The target was an RNA-binding protein involved in rRNA processing, from Methanomethylovorans: MRDMKRLGTVLHAFGNGTLIIQGDDKAPKGEKPHVNSSVMDKTVKRIGKVTNYFGPVANPYYTVKLDRKVNTLEARHYLNERLYVQ

The starting binder was an antibody Fv: VH: QVQLQQSGPRLVRPSQTLSLTCAISGDSSSSSVKVDSWIRQSPSRGLEWLGRTVVIDEITNDYAVSVKSRITVNPDTSRNQFTLQLNSVTPEDTALYYCARIQKITSGGPPGFDYWGQGTLVTVSS VL: QSALTQPASVSGSPGQSITISCTGTSSDIGRYDYISWYQQHPDKAPKVLLYEVSKRPSGVSSRFSGSKSGNTASLTISGLQAEDQADYHCSSYATPTRFVFGGGTKLTVL

A model of the two together, with the target as the first chain:
């Protein structure tokens, strides 16, 4: 069973179901999350998957595609929330 | 394997605080995620989830709306325990109280309550 | 009372299959697959039988299976045995503050 590891904090939420995550220095050092890694919120609810990353090597930005079940209004509630990857 | 051992008083007077402790042993997993809950059972309401503590890198507590104003659930990771405090009890709080742990966290989210304590019948009576 | 509706009782003979239903609202059960089933023998704590609708923990017999269609989840017990006589509870993790249970079903093995 994989642990939940800090991914970062939601910086932007777009209407097409994409979140931009700002990685932070509390995220695990070493191997970065893989594309298609499951993304969970702080209530241990799956909300989507990692689709890409970019920016600084130490603290990259991540893109997360929300599952179709997560509607646009729910997506905006994640602004500034911490997300985790499995 | 994983065992949850409950302790605490079985008789509580109305208006006082019900306090229970759940001690967890035998968990050999290396998971940093702990999802621990309190659930009660009575003939009139059946099983009723009261609240939980989620310990990842920080602590998040979630409480059922019906008890949110009166409940506190606290983890004590140094002792492998977590506690329930339910304030201002009435006879309606008489129930069999269980602690429970969600052990398997899948890519779809929390599955079910994998491990349960033995149960503590708490009576609220004058 | 219970957010999820189960029949109060069901019965079956040894060797037969029985199905227990669990019905709720779209928001409580239909939208998400965080559905679990628990078996409870007298004077014992509940024991998880299924999670995520149909997944079985290690050590749970393949005689127990689950499904969901619309707002109804179902537990099926095949090859019914005397030891299956117990109370059965469904549950759903609907929102962070809303873990709901069914009212329970007493299974009698005839």
């Amino acid at each position: 069973m994989r642990d939940m590891k800090r991914l970062g904090t939601v910086l932007h939420a777009f209407g097409n179901g994409t979140l931009i995550i700002q990685g932070d220095d509390k995220a695990p050092k070493g191997e970065k999350p893989h594309v298609n890694s499951s993304v969970m919120d702080k209530t241990v609810k799956r909300i989507g998957k990692v689709t890409n990353y970019f920016g600084p090597v130490a603290n990259p930005y991540y893109t997360v595609k929300l599952d179709r079940k997560v509607n646009t209004l729910e997506a905006r509630h994640y602004l500034n929330e911490r997300l985790y990857v499995q | 394997q994983v065992q949850l051992q409950q302790s605490g008083p079985r008789l509580v007077r109305p208006s006082q605080t019900l306090s229970l402790t759940c001690a967890i042993s035998g968990d050999s997993s290396s998971s940093s995620v702990k999802v621990d809950s309190w659930i009660r059972q009575s003939p009139s309401r059946g099983l009723e989830w009261l609240g939980r503590t989620v310990v990842i890198d920080e602590i998040t507590n979630d409480y059922a709306v019906s008890v949110k104003s009166r409940i506190t659930v606290n983890p004590d990771t140094s002792r492998n325990q977590f506690t329930l405090q339910l304030n201002s009890v009435t006879p309606e709080d008489t129930a069999l109280y269980y602690c429970a742990r969600i052990q398997k966290i899948t890519s779809g989210g929390p599955p079910g309550f994998d491990y349960w304590g033995q149960g503590t019948l708490v009576t609220v009576s004058s | 009372q219970s957010a999820l509706t189960q029949p109060a009782s069901v019965s079956g003979s040894p060797g037969q299959s029985i199905t227990i239903s669990c019905t709720g609202t779209s928001s409580d059960i239909g939208r998400y697959d965080y559905i679990s089933w628990y078996q409870q023998h007298p004077d014992k704590a509940p024991k998880v039988l299924l999670y995520e609708v149909s997944k079985r923990p290690s050590g749970v017999s393949s005689r127990f299976s689950g499904s969901k269609s619309g707002n109804t989840a179902s537990l099926t017990i095949s090859g019914l045995q005397a030891e299956d006589q117990a109370d059965y509870h469904c549950s759903s993790y609907a929102t962070p503050t809303r873990f709901v249970f069914g009212g329970g079903t007493k299974l009698t093995v005839l």

Binder residues carry H: or L: for the heavy or light chain, and target residues have no prefix. Numbering runs sequentially along each chain and follows no antibody scheme. All structures and binding effects described here were computed, and none was measured.

The site combined the target's N-terminal loop, strand residues Arg6, Arg82 and Tyr84, and a loop from Lys42 to Arg46. In the starting model, CDR-H1 met Asp3 and Met4, while CDR-H2 paired H:Asp57 and H:Glu58 with the strand arginines. CDR-H3 and CDR-L3 lay against Val44 and Thr43, respectively, and CDR-L1 reached Lys45, Lys69 and the helical Glu74.

The first mutant, L:Y32R in CDR-L1, moved predicted binding downward. L:Tyr32 had only grazed Lys45 and Glu74, yet with arginine there the complex could not be placed reliably. A positive charge might have suited Glu74, but it may have been unwelcome beside Lys45.

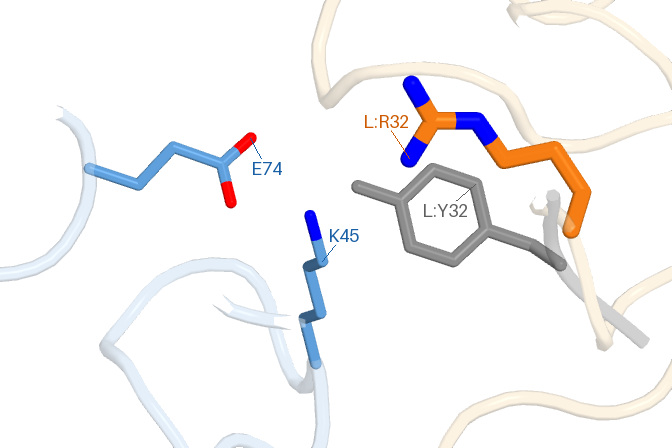
L:Y32R is shown near Lys45 and Glu74, with the old side chain gray, the new one orange and target residues blue. Each close-up shows one of several predicted models, with close polar atoms joined by dashes; only those that persist from model to model count as bonds in the text.

For L:Y32H, the computed consequence was a loss in complex formation. Histidine offered a smaller, mostly neutral ring near Lys45 and Glu74, but also gave no dependable pose. Charge alone therefore seemed unlikely to explain both results, and tyrosine's size or hydroxyl may have mattered.

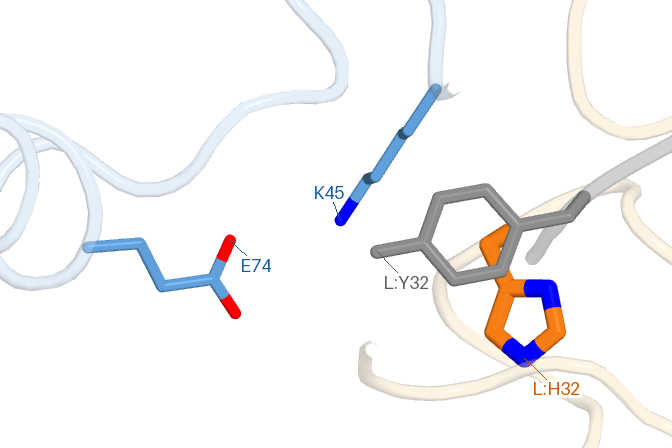
L:Y32H is shown with Lys45 and Glu74.

The H:I105S mutant, in CDR-H3, was predicted to bind more weakly than the parent sequence. Isoleucine had rested against Val44 and hydrogen-bonded through its backbone to Gln86. The mutant's placement was uncertain, but serine could in principle keep a backbone bond, which pointed to lost hydrophobic bulk as the likelier cause.

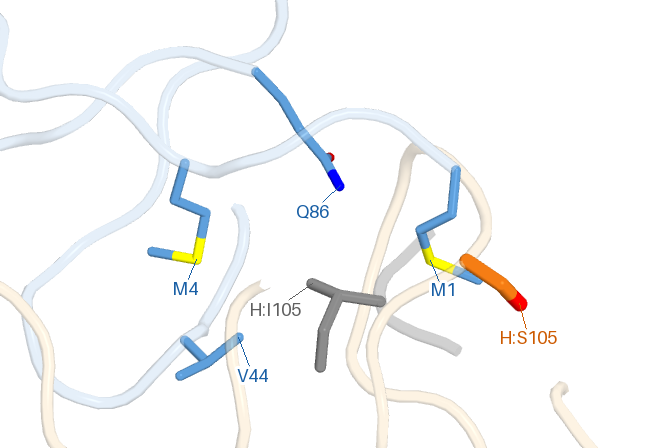
H:I105S is laid onto the parent's pose, with Met1, Met4, Val44 and Gln86.

With H:S30G applied in CDR-H1, binding was expected to stay about the same. Serine and glycine both merely brushed Asp3, suggesting that the hydroxyl contributed little. Elsewhere, L:Tyr32 settled against Lys45 without evident benefit, and the mutation was not kept.

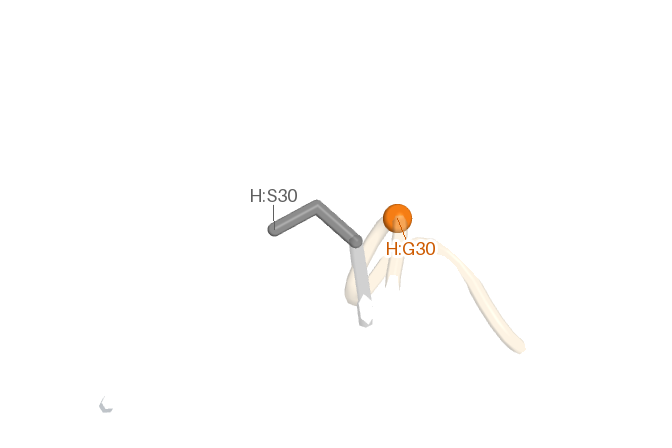
H:S30G is shown with no target residue near enough to draw.

Combining H:D57N in CDR-H2 with H:I105T sent predicted binding down. H:Asp57 had formed a salt bridge with Arg6 and had both packed against and hydrogen-bonded to Tyr84. Asparagine removed the charge, while threonine offered Val44 less nonpolar surface than isoleucine. No reliable pose emerged, and the loss could not be divided between the two mutations.

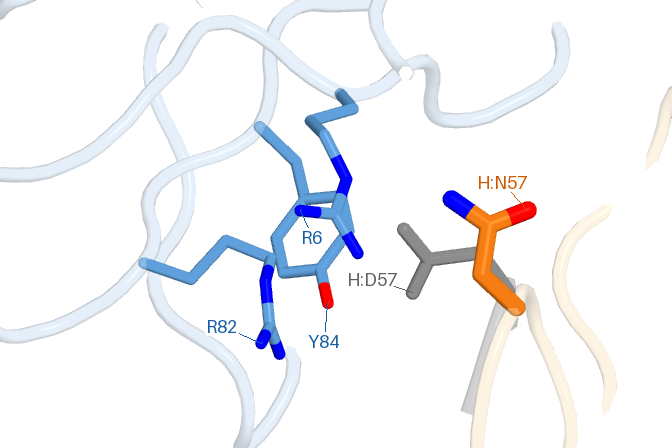
H:D57N is laid onto the parent's pose, with Arg6, Arg82 and Tyr84.

H:I56T, in CDR-H2, brought a loss in modelled binding. Isoleucine had packed against the thioether side chain of Met4 and the aromatic Tyr84. Threonine kept the branched shape but was smaller and more polar, probably a poor match for that greasy patch, although its own contacts could not be established.

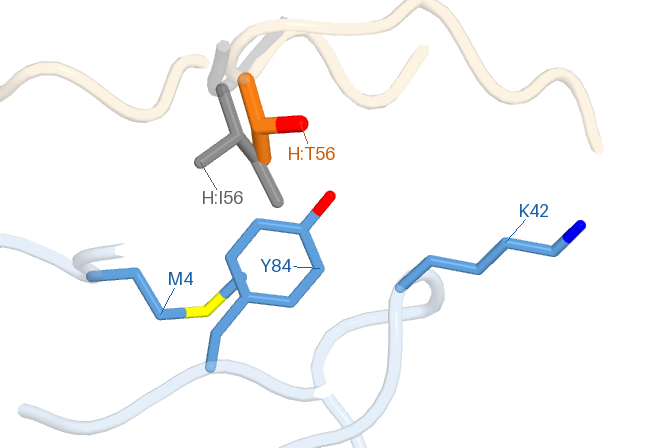
H:I56T is shown with Met4, Lys42 and Tyr84.

Built from the still unchanged parent sequence, the CDR-H1 mutant H:S32N was the stronger predicted binder. Serine had made two hydrogen bonds to Asp3. Asparagine kept the one from its backbone, packed against Asp3 and added a hydrogen bond to the backbone of Met4, plausibly because its amide reached farther. Meanwhile, H:Ser31 switched its hydrogen bond from Asp3 to the backbone of Arg2, and H:Glu58 gained packing against Arg82. H:S32N became part of the parent sequence.

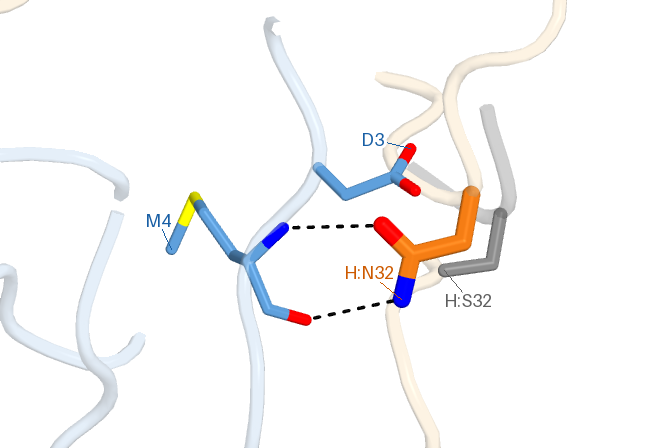
H:S32N is shown with Asp3 and Met4.

When H:S31T was applied next door, computed binding remained essentially unchanged. Threonine preserved the hydrogen bond to the Arg2 backbone and added contact with Met1. That extra packing brought no clear advantage, so serine stayed.

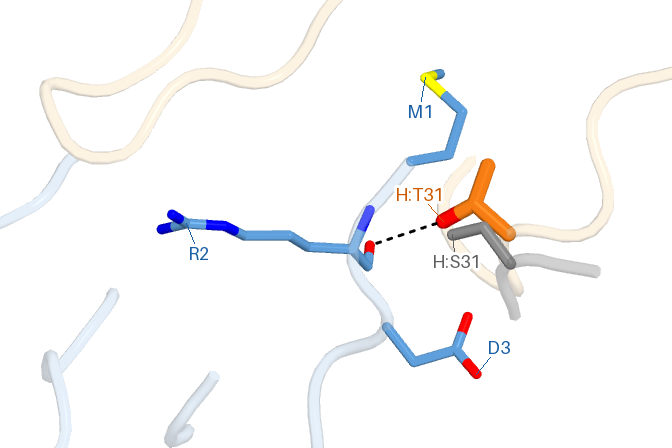
H:S31T is shown with Met1, Arg2 and Asp3.

H:I56M drove predicted binding sharply downward. The packing of isoleucine against Met4 and Tyr84 gave way to a complex with no trustworthy arrangement. Because methionine is also hydrophobic, but longer and more flexible, the patch appeared to need a particular shape as well as a nonpolar partner.

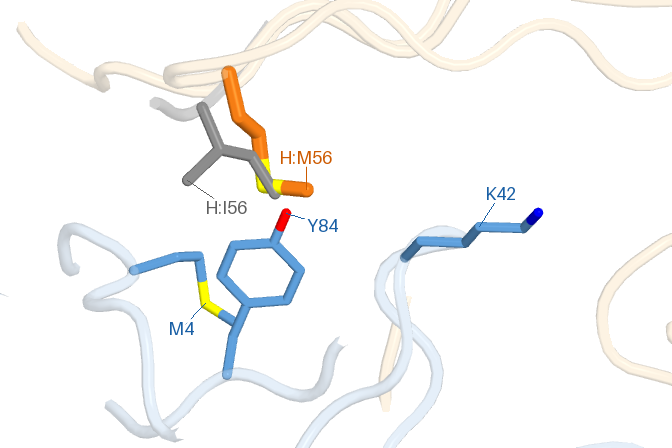
H:I56M is shown with Met4, Lys42 and Tyr84.

Pairing H:V35I in CDR-H1 with H:I56M produced a large computed loss in complex formation. H:Val35 had made only glancing contact with Val44, and neither new side chain could be placed with confidence. H:I56M alone had already caused a large loss, so the result showed only that the added bulk at position 35 did not rescue it.

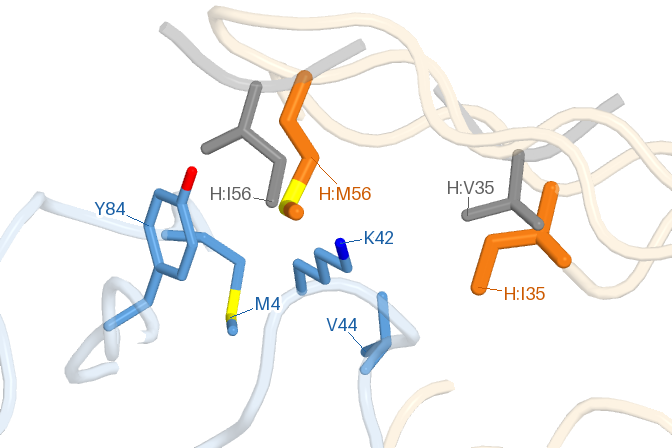
H:V35I and H:I56M are shown with Met4, Lys42, Val44 and Tyr84.

The mutant carrying H:I56L and the CDR-L1 mutation L:R31N was predicted to be far weaker than the parent sequence. Leucine shifted the branch point of the side chain facing Met4 and Tyr84, and asparagine removed the charge that L:Arg31 had paired with Glu74. Either could have been responsible, since neither was tested alone and the model gave no settled pose.

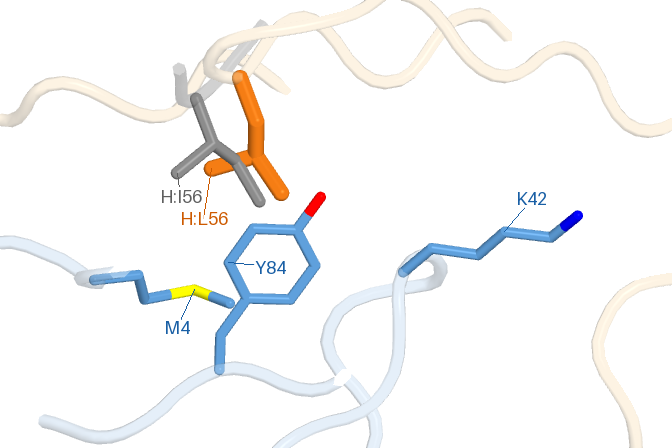
H:I56L is shown with Met4, Lys42 and Tyr84.

With L:T97N applied in CDR-L3, binding was expected to strengthen. Threonine had made no consistent contact, and asparagine only skimmed Thr43 and Lys45. Elsewhere, L:Arg31 regained a hydrogen bond to the Lys69 backbone, while L:Pro96 lost its packing against Thr43. These contacts did not clearly explain the gain, though the light-chain loops may have shifted favorably. L:T97N joined H:S32N in the parent sequence.

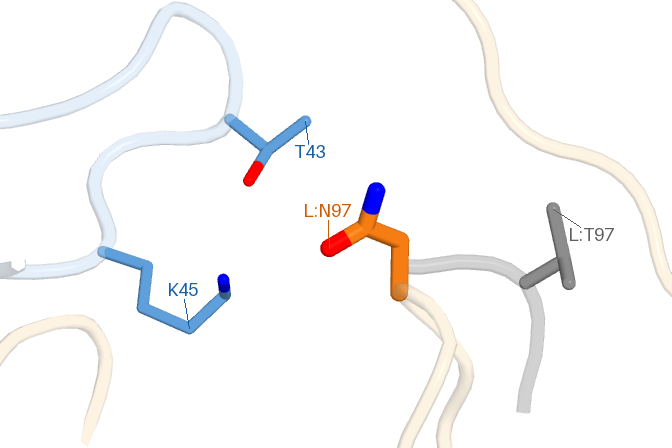
L:T97N is shown with Thr43 and Lys45, the earlier binder laid onto the mutant's pose.

For H:S31E together with L:Y93E in CDR-L3, the predicted direction was downward. H:Glu31 kept the packing against Met1 that serine showed in this parent, but lost the bond to the Arg2 backbone. L:Tyr93 had hydrogen-bonded to Thr43 and lain against Lys45, whereas glutamate scarcely reached that lysine. The L:Arg31 bond to Lys69 also disappeared, and L:Pro96 returned to Thr43. Neither acid formed a salt bridge despite the basic residues nearby, and their separate costs remained unknown.

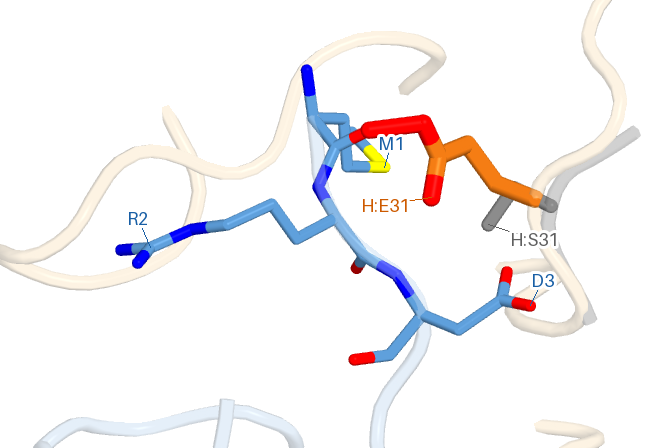
H:S31E is shown with Met1, Arg2 and Asp3.

H:S31T, repeated on the parent that now carried L:T97N, made no appreciable difference to modelled binding. Threonine retained serine's contacts with Met1 and the Arg2 backbone and added a hydrogen bond to Asp3. Such a bond may simply have replaced one to water. The mutation was again left out.

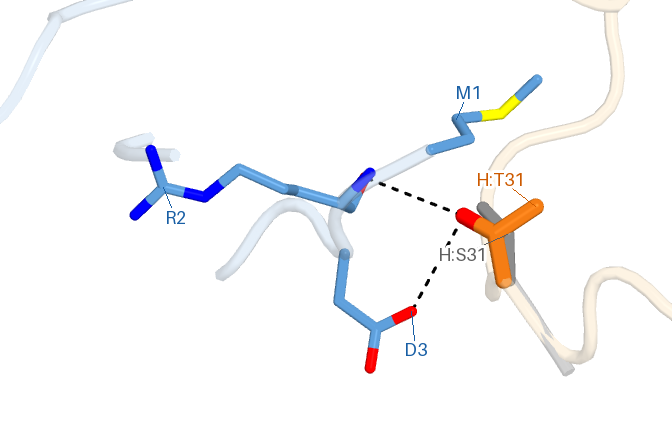
H:S31T is shown beside Met1, Arg2 and Asp3.

The H:T60P mutant, in CDR-H2, was a much weaker predicted binder than its parent. Threonine had leaned on Lys42 and hydrogen-bonded to Arg82, and proline yielded no credible pose. Besides removing the hydroxyl, proline may have distorted the backbone next to H:Ile56, H:Asp57 and H:Glu58.

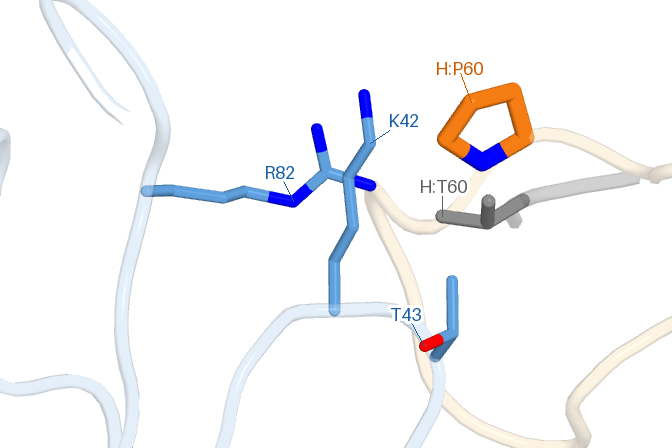
H:T60P is laid onto the parent's pose, with Lys42, Thr43 and Arg82.

H:S29V in CDR-H1 and H:G112P in CDR-H3 together moved predicted binding upward. H:Ser29 had lightly touched Met1, H:Gly112 had had no steady partner, and neither replacement made lasting contact. Elsewhere, backbone-to-backbone hydrogen bonds appeared between H:Gln103 and Met1 and between H:Gly108 and Arg46, while H:Ile105 lost its packing against Met1 and Val44. Proline may have stiffened CDR-H3 in a useful shape, but neither mutation was isolated. Both were carried forward.

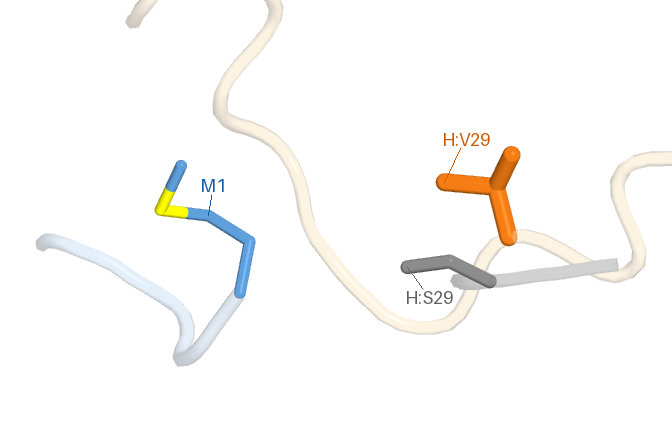
H:S29V is shown with Met1.

The best design overall carried H:S29V, H:S32N, H:G112P and L:T97N. It was predicted to bind far better than the starting antibody, with moderate confidence in its modelled interface.

Its sequence was: VH: QVQLQQSGPRLVRPSQTLSLTCAISGDSVSSNVKVDSWIRQSPSRGLEWLGRTVVIDEITNDYAVSVKSRITVNPDTSRNQFTLQLNSVTPEDTALYYCARIQKITSGGPPPFDYWGQGTLVTVSS VL: QSALTQPASVSGSPGQSITISCTGTSSDIGRYDYISWYQQHPDKAPKVLLYEVSKRPSGVSSRFSGSKSGNTASLTISGLQAEDQADYHCSSYATPNRFVFGGGTKLTVL

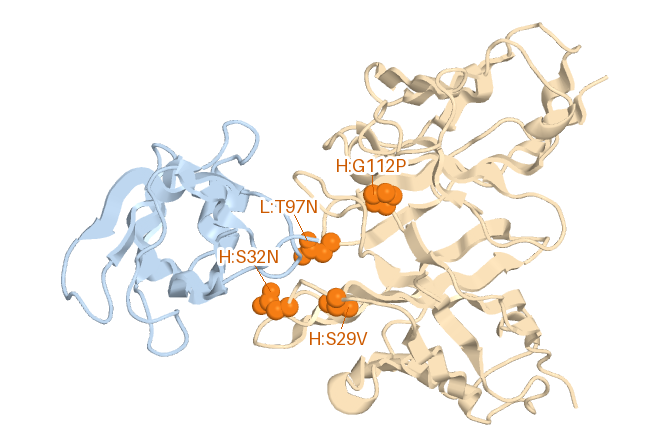
The whole final complex is shown with the target pale blue, the binder pale orange and the side chains that differ from the start as orange spheres.

Taken together, the predictions favored an interface anchored by CDR-H2. They preferred isoleucine at H:56 against Met4 and Tyr84, and threonine at H:60 beside Lys42 and Arg82. The best design also kept acids at H:57 and H:58 facing Arg6, Lys26 and Arg82, though neither was tested alone. Along the target's N-terminal loop, the models favored hydrogen bonds to the backbone, from asparagine at H:32 and a small hydroxyl residue at H:31.

On the light chain, they favored tyrosine at L:32, which ended up hydrogen-bonded to Glu74 alongside the salt bridge from L:Arg31, and asparagine at L:97. H:Val29 and H:Pro112 were supported only as a pair. Isoleucine was preferred over serine at H:105 in the starting antibody, although its packing was absent from the best design.

The changes to avoid, by these predictions, were a polar or reshaped side chain at H:56, proline at H:60, arginine or histidine at L:32, and the combination of glutamates at H:31 and L:93.